A histidine set between a glutamate and an aspartate marks the binding site on this target, a peptidase M41 domain-containing protein from Nocardioides. The binder is a 63-residue helical miniprotein. All structures and outcomes here are computed predictions, with no affinity measurements behind them.

Target sequence: MTSEGSIEKGRFVGERGPVPISPATAHHEAGHAMACEHFGLGWVIHAPNDEENFMGQTQPVRLGPPLEGFTLEDAVVIAMSGWAAECHHLGNWEDPYVREGAEHDFIELDALDEERRDPVTERAKALVDVEWKRVKEIADDMLRRFG

Starting binder: SPERNLVILALALFMARYIIRKRKAQGESPEEIVDKVIEKYGPKVPDENLEEFREGVEKMVAV

A model of the two together, with the target as the first chain:
């Protein structure tokens, strides 16, 4: 019998393309995936698609119905954990290039009332810090597959 | 519940990123992309949140 943790593992979908993903992108997507795991959701990371010219992408996958207690702020932490993991990897929380590349994460953050935004951002940073070993494991696996 | 509806909205927006980025890379117009995302994910979003969902999708497409 597998542990609860192994039931919540995600997977990678797609094949290595001719253009490798960057370490920054890998950590960004790994941040989303780690946060999904933290909240008991599965995840899928899609390979970059050269024919369609887009980067790899993390999608959460429900392992069952949404858990009681899973909140809007939790969902936004998942979104912001991509930005946070990329910043952590680069060692700069204020990198404007990372911020620009994370526009979709910040669009989800903006769905929160203004007073809730900074605390949720800090939650994502803290979660990435605490779970950095797991973020790195997923990112390394992604780089082996698509890098 | 209203909180559960917002959770569904946020997850639907997150899921929509794949379609948005793919179709932008294919050169589809913003209006076409929004329509496709609404077609695919709109049925999963509570009726009372559909306008909010459309607005979020439009913002994501504009990036």

The binder's first helix runs from the target's Phe70 and Leu72, past that histidine, His104, to Phe54. Its third helix lies near the target's Ile107. Edits are always in the binder, and each mutant is compared with the parent sequence, meaning the best design so far.

## Mutant 1

Problem: Val7 and Leu11 touch the target's Phe70, Arg17 forms salt bridges with its Asp105 and Glu108, and Lys22 pairs with its Glu52. What follows from Val7Lys + Leu11Lys + Arg17Glu + Lys22Arg?

Solution: The modelled interface deteriorates sharply, and the binder cannot be placed reliably. Lysines against a hydrophobic patch and a glutamate facing acids are both plausible causes.

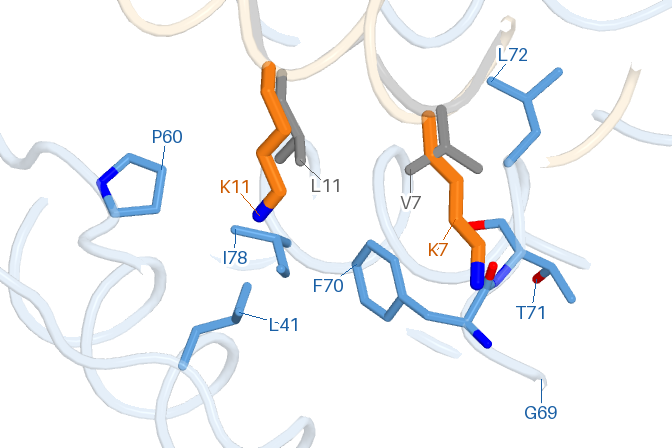
Leu11Lys and Val7Lys are overlaid on the parent's pose near target Phe70 and Leu72, with old side chains gray, new ones orange and target residues blue. Here and below, any dashes link polar atoms that lie close in one sampled model; only those that persist from model to model count as bonds in the text.

## Mutant 2

Problem: Glu3 and Ala10 graze target Leu72, Arg4 rests against target Pro66, and Arg17 holds its salt bridges. How does Glu3Leu + Arg4Trp + Ala10Lys + Arg17Gln fare?

Solution: It scores far below the parent sequence, with no trustworthy pose. Neutral glutamine cannot form salt bridges, though the other edits may share the blame.

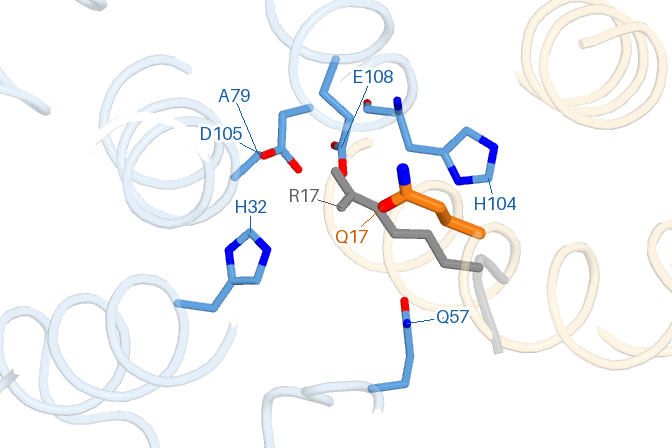
Arg17Gln is overlaid on the parent's pose near target His104, Asp105 and Glu108.

## Mutant 3

Problem: Arg21 only brushes the target's Phe54, Gln57, Gly101 and His104. What does Arg21Lys do?

Solution: The modelled interface improves, and the edit is kept. Lys21 settles against Phe54, Gln57 and His104 and hydrogen-bonds to Gln57, which binder Arg17 now also touches. The slimmer cation probably fits this space better.

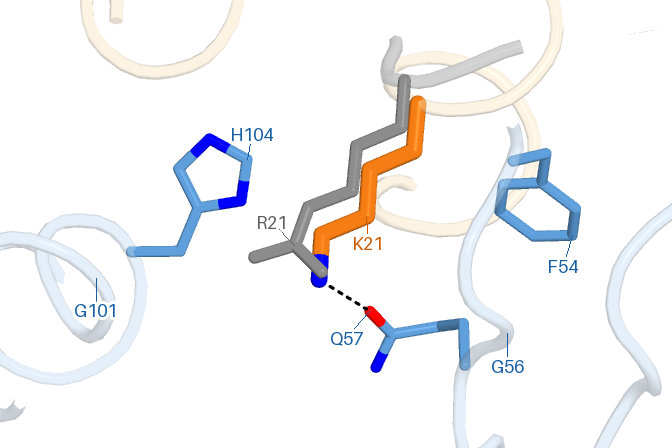
Arg21Lys is shown among target Phe54, Gln57 and His104.

## Mutant 4

Problem: Met15 meets target Gln59 and Pro60, Lys21 bonds to target Gln57, and Arg4 and Ala25 make glancing contact. What comes of Arg4Met + Met15Tyr + Lys21Ser + Ala25Thr?

Solution: This mutant scores well below the parent sequence. Tyr15 bonds to the Pro60 backbone and Thr25 reaches target Asn49, but Ser21 retains only Phe54. Binder Arg17 and Tyr18 also leave Gln57, and Arg17 loses its bridge to target Glu108, suggesting that this whole network has loosened.

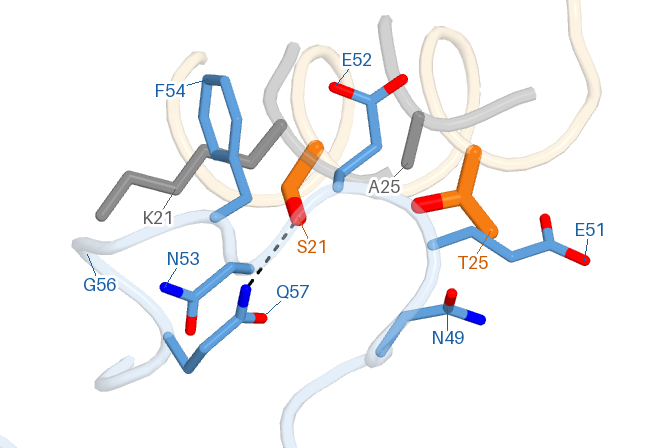
Lys21Ser and Ala25Thr are shown near target Asn49, Phe54 and Gln57.

## Mutant 5

Problem: Lys59, on the binder's third helix, skims target Ile107. How does Lys59Arg compare?

Solution: It scores above the parent sequence and replaces it. Arg59 lies against Ile107 and forms a salt bridge with target Asp110, probably helped by arginine's longer reach and broad charged tip.

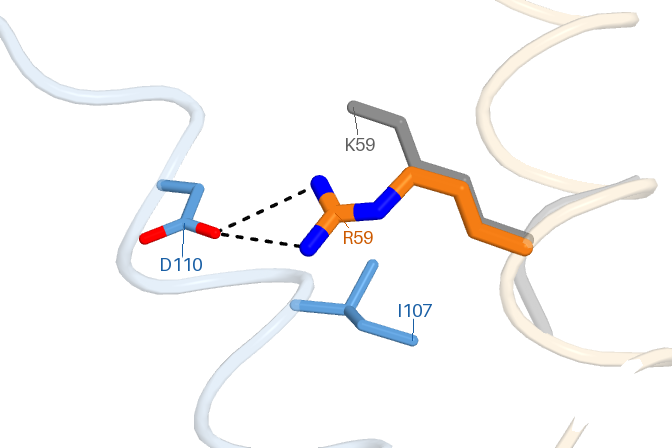
Lys59Arg is shown beside target Ile107 and Asp110.

## Mutant 6

Problem: Val7 contacts target Phe70, Thr71 and Leu72, while Ser29, Pro30 and Val61 have no lasting partners on the target. What is the effect of Val7Thr + Ser29Pro + Pro30Ala + Val61Ile?

Solution: The modelled interface improves, and all four edits carry forward. Thr7 keeps valine's contacts and adds a hydrogen bond to the Leu72 backbone. That is a likely contributor, but the other edits, still off the interface, could act through the binder's fold.

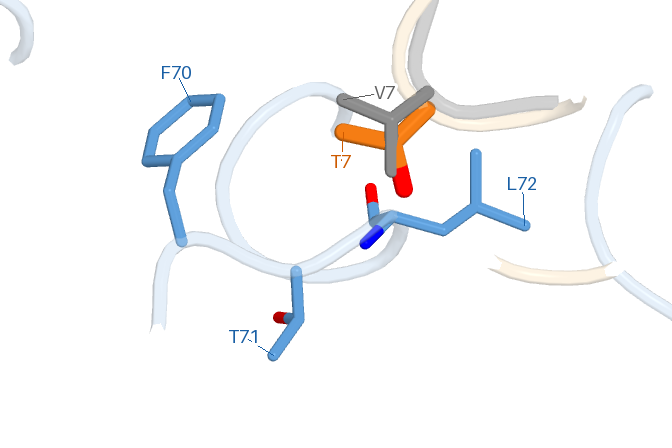
Val7Thr is shown against target Phe70, Thr71 and Leu72.

## Mutant 7

Problem: Glu3 now pairs with target Arg116, and Arg59 with target Asp110. Ala10 and Lys22 lightly touch target Leu72 and Phe54, respectively. Where does Glu3Lys + Ala10Leu + Lys22Asn + Arg59Ala land?

Solution: It scores far below the parent sequence. Leu10 fits against target Leu72 and Ala111, and Asn22 against Phe54, but both salt bridges vanish. Their loss probably outweighs the added packing.

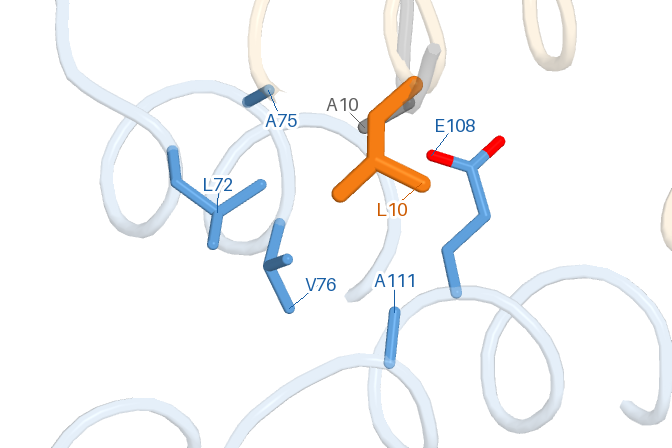
Ala10Leu is shown near target Leu72 and Ala111.

## Mutant 8

Problem: Arg17, Met60 and Val63 surround target His104, with Met60 also against target Ile107 and Glu108. Gln26 grazes target Glu51. What happens with Arg17Gln + Gln26Leu + Met60Glu + Val63Ile?

Solution: The modelled interface deteriorates severely, leaving no dependable placement. Removing a positive charge and adding a negative one probably both suit this acidic helix poorly.

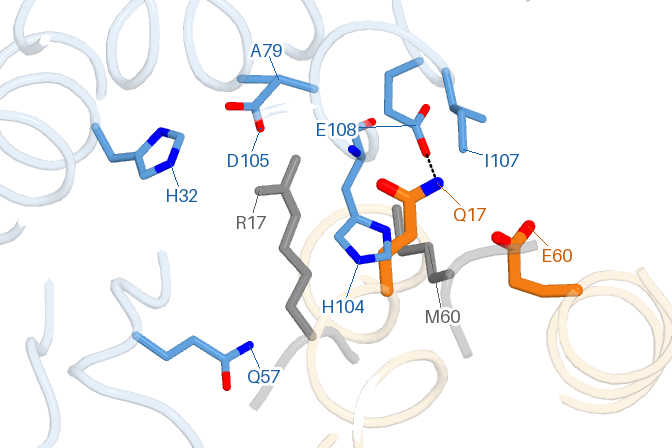
Arg17Gln and Met60Glu are shown near target His104, Asp105 and Glu108.

## Mutant 9

Problem: Lys22 has only faint contact with target Phe54. What does Lys22Tyr bring?

Solution: The mutant scores below the parent sequence. Tyr22 does lean on Phe54, so the contacts do not explain the decline. Losing a positive charge near an acidic target loop is one possibility.

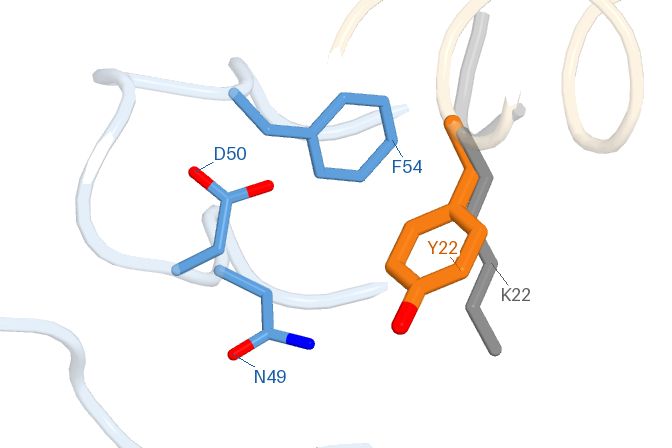
Lys22Tyr is shown near target Asn49, Asp50 and Phe54.

## Mutant 10

Problem: Val63, the binder's last residue, touches target Glu103 and His104. How does Val63Ile perform alone?

Solution: The modelled interface holds about level, and the parent sequence stays. Ile63 also reaches target Ile107, while binder Met60 loses its backbone hydrogen bond to His104. These changes may offset each other.

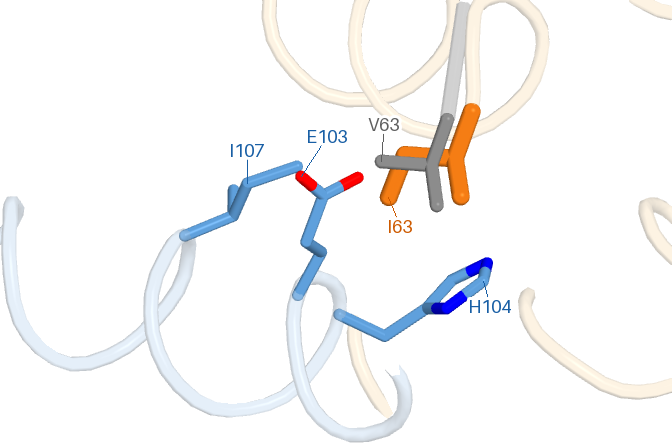
Val63Ile is shown beside target Glu103, His104 and Ile107.

## Mutant 11

Problem: Leu11 touches target Phe70 and Ala75, Lys21 bonds to target Gln57, and Arg17 and Arg59 bridge to the acidic helix. What results from Leu11Ile + Arg17Lys + Lys21Arg + Arg59Leu?

Solution: The modelled interface deteriorates greatly. Lys17 keeps target Asp105 and bonds to target His32, but loses Glu108 and the His104 backbone. Leu59 gives up Asp110, Ile11 leaves Ala75, and Arg21 leaves Phe54 while still bonding to Gln57. Modest-looking swaps seem to add up, though none is isolated here.

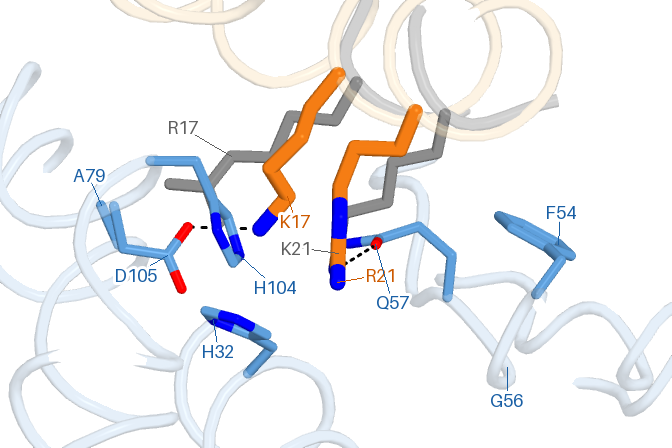
Arg17Lys and Lys21Arg are shown near target His32, Gln57, His104 and Asp105.

## Mutant 12

Problem: Leu6, Thr7 and Leu11 cover the target's Phe70 and Leu72 patch, and Gln26 brushes its Glu51. How does Leu6His + Thr7Arg + Leu11Tyr + Gln26Val do?

Solution: It scores far below the parent sequence, and its position on the target is uncertain. Bulkier, more polar side chains probably disrupt the close hydrophobic fit.

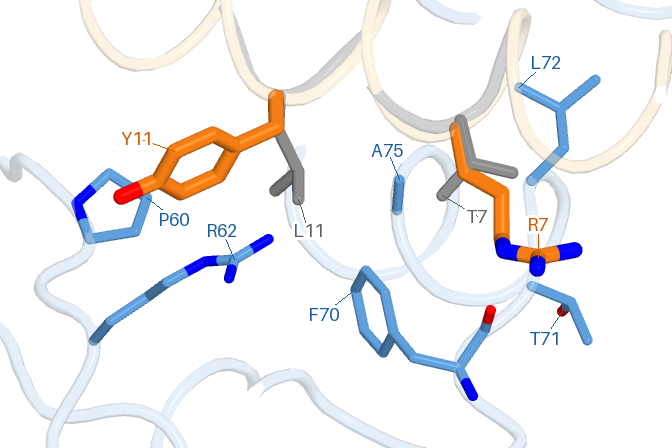
Leu11Tyr and Thr7Arg are overlaid on the parent's pose near target Phe70, Thr71 and Leu72.

## Mutant 13

Problem: Tyr18 nestles among target His46, Phe54 and Gln57. Ala10 grazes target Leu72, Leu11 meets Phe70, and Val63 meets Glu103 and His104. What does Ala10Tyr + Leu11Met + Tyr18Gln + Val63His yield?

Solution: The modelled interface deteriorates. Tyr10 and Met11 broaden their contacts, and Gln18 hydrogen-bonds to His46, but Gln18 loses Phe54 and His63 loses His104. Giving up contact with those rings may be the greater cost.

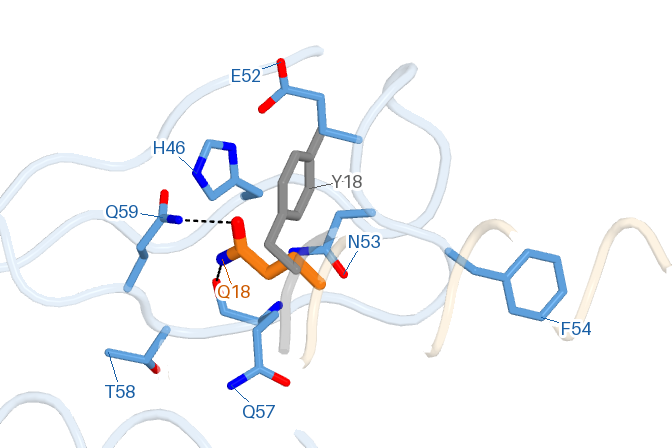
Tyr18Gln is shown near target His46, Phe54 and Gln57.

## Mutant 14

Problem: Leu11 sits against target Phe70 and Ala75. What changes with Leu11Phe?

Solution: The mutant scores about even with the parent sequence and is not adopted. Phe11 keeps Phe70 and trades Ala75 for target Leu41 and Pro60. This pocket apparently accepts either hydrophobic shape.

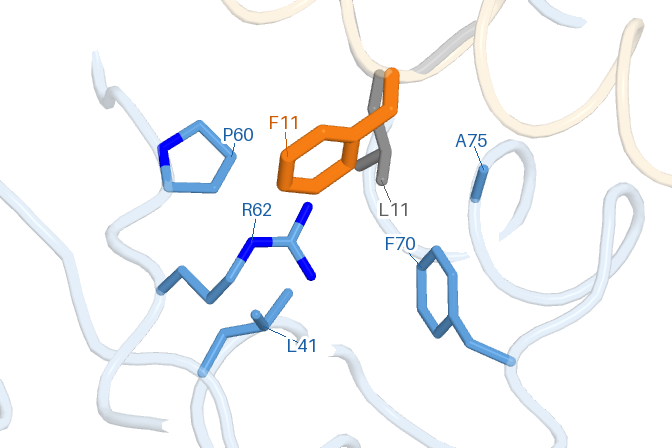
Leu11Phe is shown among target Leu41, Pro60, Phe70 and Ala75.

## Mutant 15

Problem: Thr7 contacts target Phe70, Thr71 and Leu72 and hydrogen-bonds to the Leu72 backbone. What is the outcome of Thr7Ile?

Solution: The modelled interface deteriorates sharply. Ile7 touches the same residues but cannot make the hydrogen bond, and binder Glu3 leaves Leu72 and lies near the like-charged target Glu73. This single edit suggests that threonine's hydroxyl matters, although isoleucine's extra bulk may also hurt.

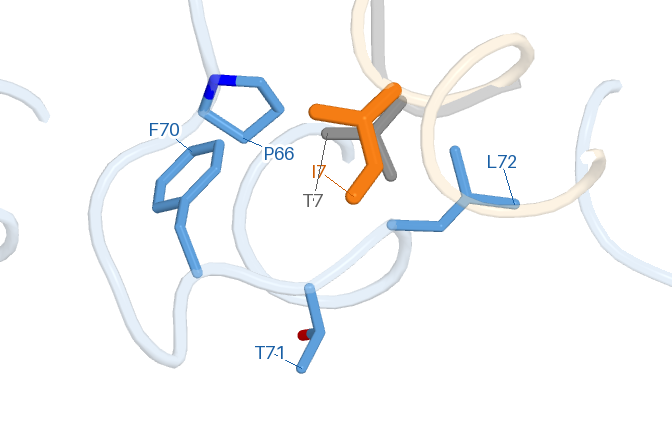
Thr7Ile is shown against target Phe70, Thr71 and Leu72.

## Mutant 16

Problem: Thr7 bonds to target Leu72 and Met15 to target Gln59, while Arg17 and Met60 both engage target His104 and Glu108. How does Thr7Val + Met15Gln + Arg17Trp + Met60His turn out?

Solution: It falls far below the parent sequence. The binder shifts, and Val7, Glu3 and Leu11 lose their hold around target Phe70 and Leu72. His60 hydrogen-bonds to His104 and Glu108, but Trp17 merely rests on His104. Losing polar anchors in separate regions probably permits the shift.

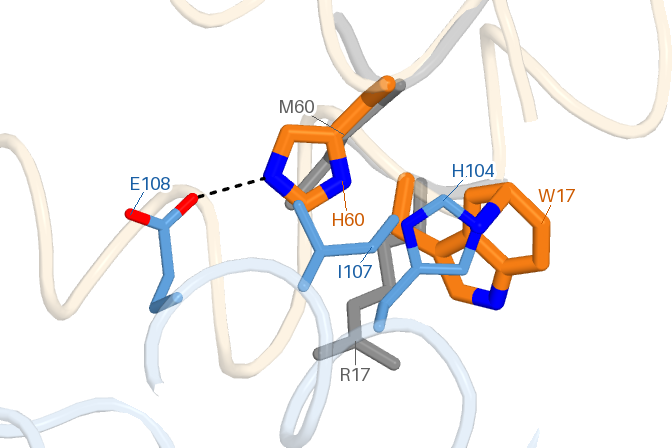
Arg17Trp and Met60His are shown near target His104, Ile107 and Glu108, with the old binder overlaid on the new pose.

## Mutant 17

Problem: Val63 lies against target Glu103 and His104. What does Val63Asp do?

Solution: The modelled interface deteriorates. Asp63 leaves His104 and scarcely meets Glu103. Repulsion between the acids and the loss of nonpolar contact are the likely reasons.

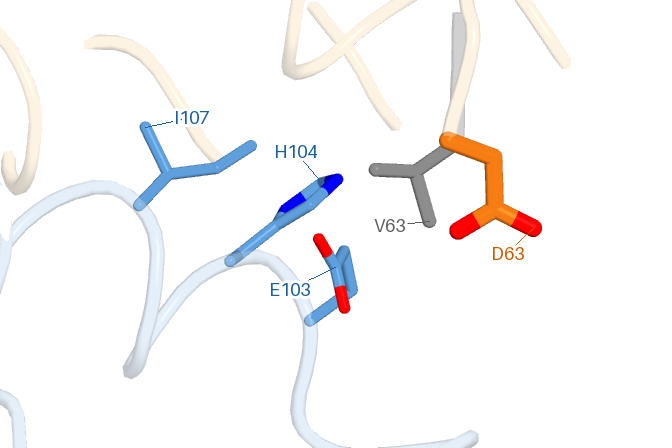
Val63Asp is shown near target Glu103, His104 and Ile107.

## Mutant 18

Problem: Arg4 now hydrogen-bonds to the backbone of target Phe70. How does Arg4Phe compare?

Solution: The modelled interface is essentially unchanged in quality, so the parent sequence remains. Phe4 finds no consistent partner, while binder Ala25 and Gln26 gain contact with target Glu52. The arginine's bond seems dispensable, or is offset by those gains.

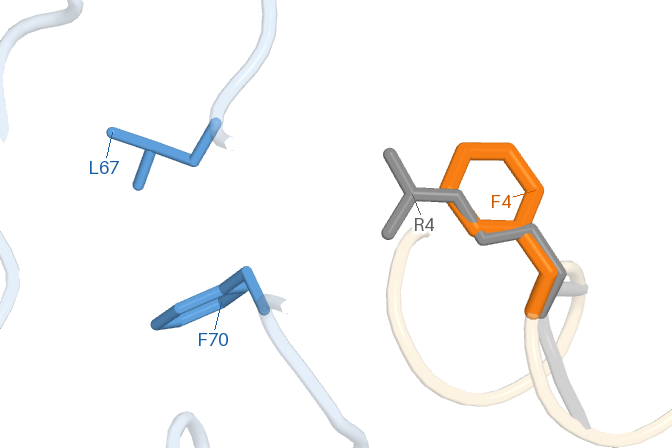
Arg4Phe is shown near target Leu67 and Phe70.

## Mutant 19

Problem: Arg17 touches target Gln57, bonds to the His104 backbone and bridges to Asp105 and Glu108. What follows from Arg17Asn alone?

Solution: This mutant scores below the parent sequence. Asn17 still touches and hydrogen-bonds to His104, but loses Gln57 and both salt bridges. It is probably too short, as well as uncharged, to do arginine's job.

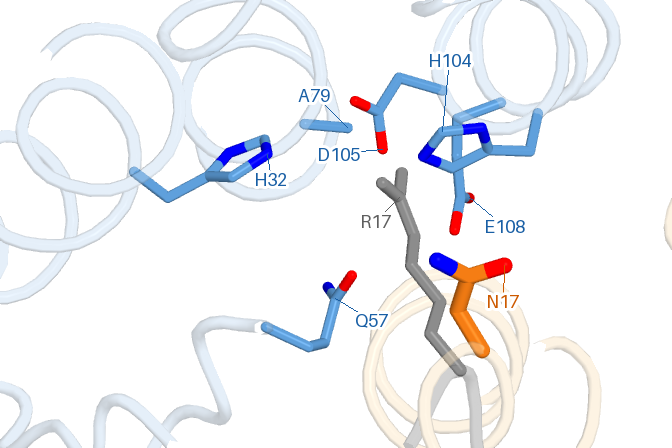
Arg17Asn is shown near target Gln57, His104, Asp105 and Glu108.

## What the target wants

The best design is Mutant 6, carrying Val7Thr + Arg21Lys + Ser29Pro + Pro30Ala + Lys59Arg + Val61Ile. It scores far above the starting binder, and its interface is predicted with confidence.

Final binder: SPERNLTILALALFMARYIIKKRKAQGEPAEEIVDKVIEKYGPKVPDENLEEFREGVERMIAV

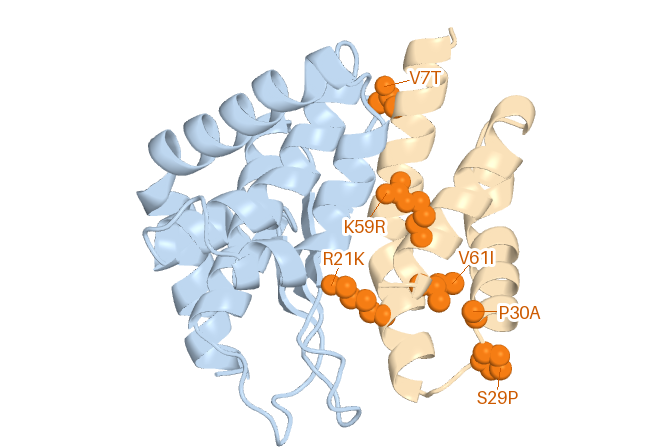
The final complex shows the target in pale blue and the binder in pale orange, with side chains that differ from the start as orange spheres.

Along the target's acidic helix, the predictions favor arginine at binder position 17, for Asp105 and Glu108, and at 59, for Asp110. Nonpolar Met60 and valine or isoleucine at 63 cover target His104. Near the target's Phe54 and Gln57, lysine is preferred to arginine at 21 and to tyrosine at 22, with Tyr18 supplying aromatic contact.

At the target's Phe70 and Leu72 patch, they favor a small hydrogen-bonding threonine at 7, flanked by Leu6 and by leucine or phenylalanine at 11. Binder Glu3 pairs with target Arg116, and Met15 bonds to target Gln59. Phe14, never edited, lies among target His32, Pro60, Ile78 and Ala79. Position 4 appears more forgiving.

The predictions argue against acids facing the acidic helix, replacing Arg17, isoleucine at 7 and, on the evidence of combined edits only, charged side chains in the hydrophobic patch. Extra packing seldom appears to repay a lost salt bridge or backbone hydrogen bond.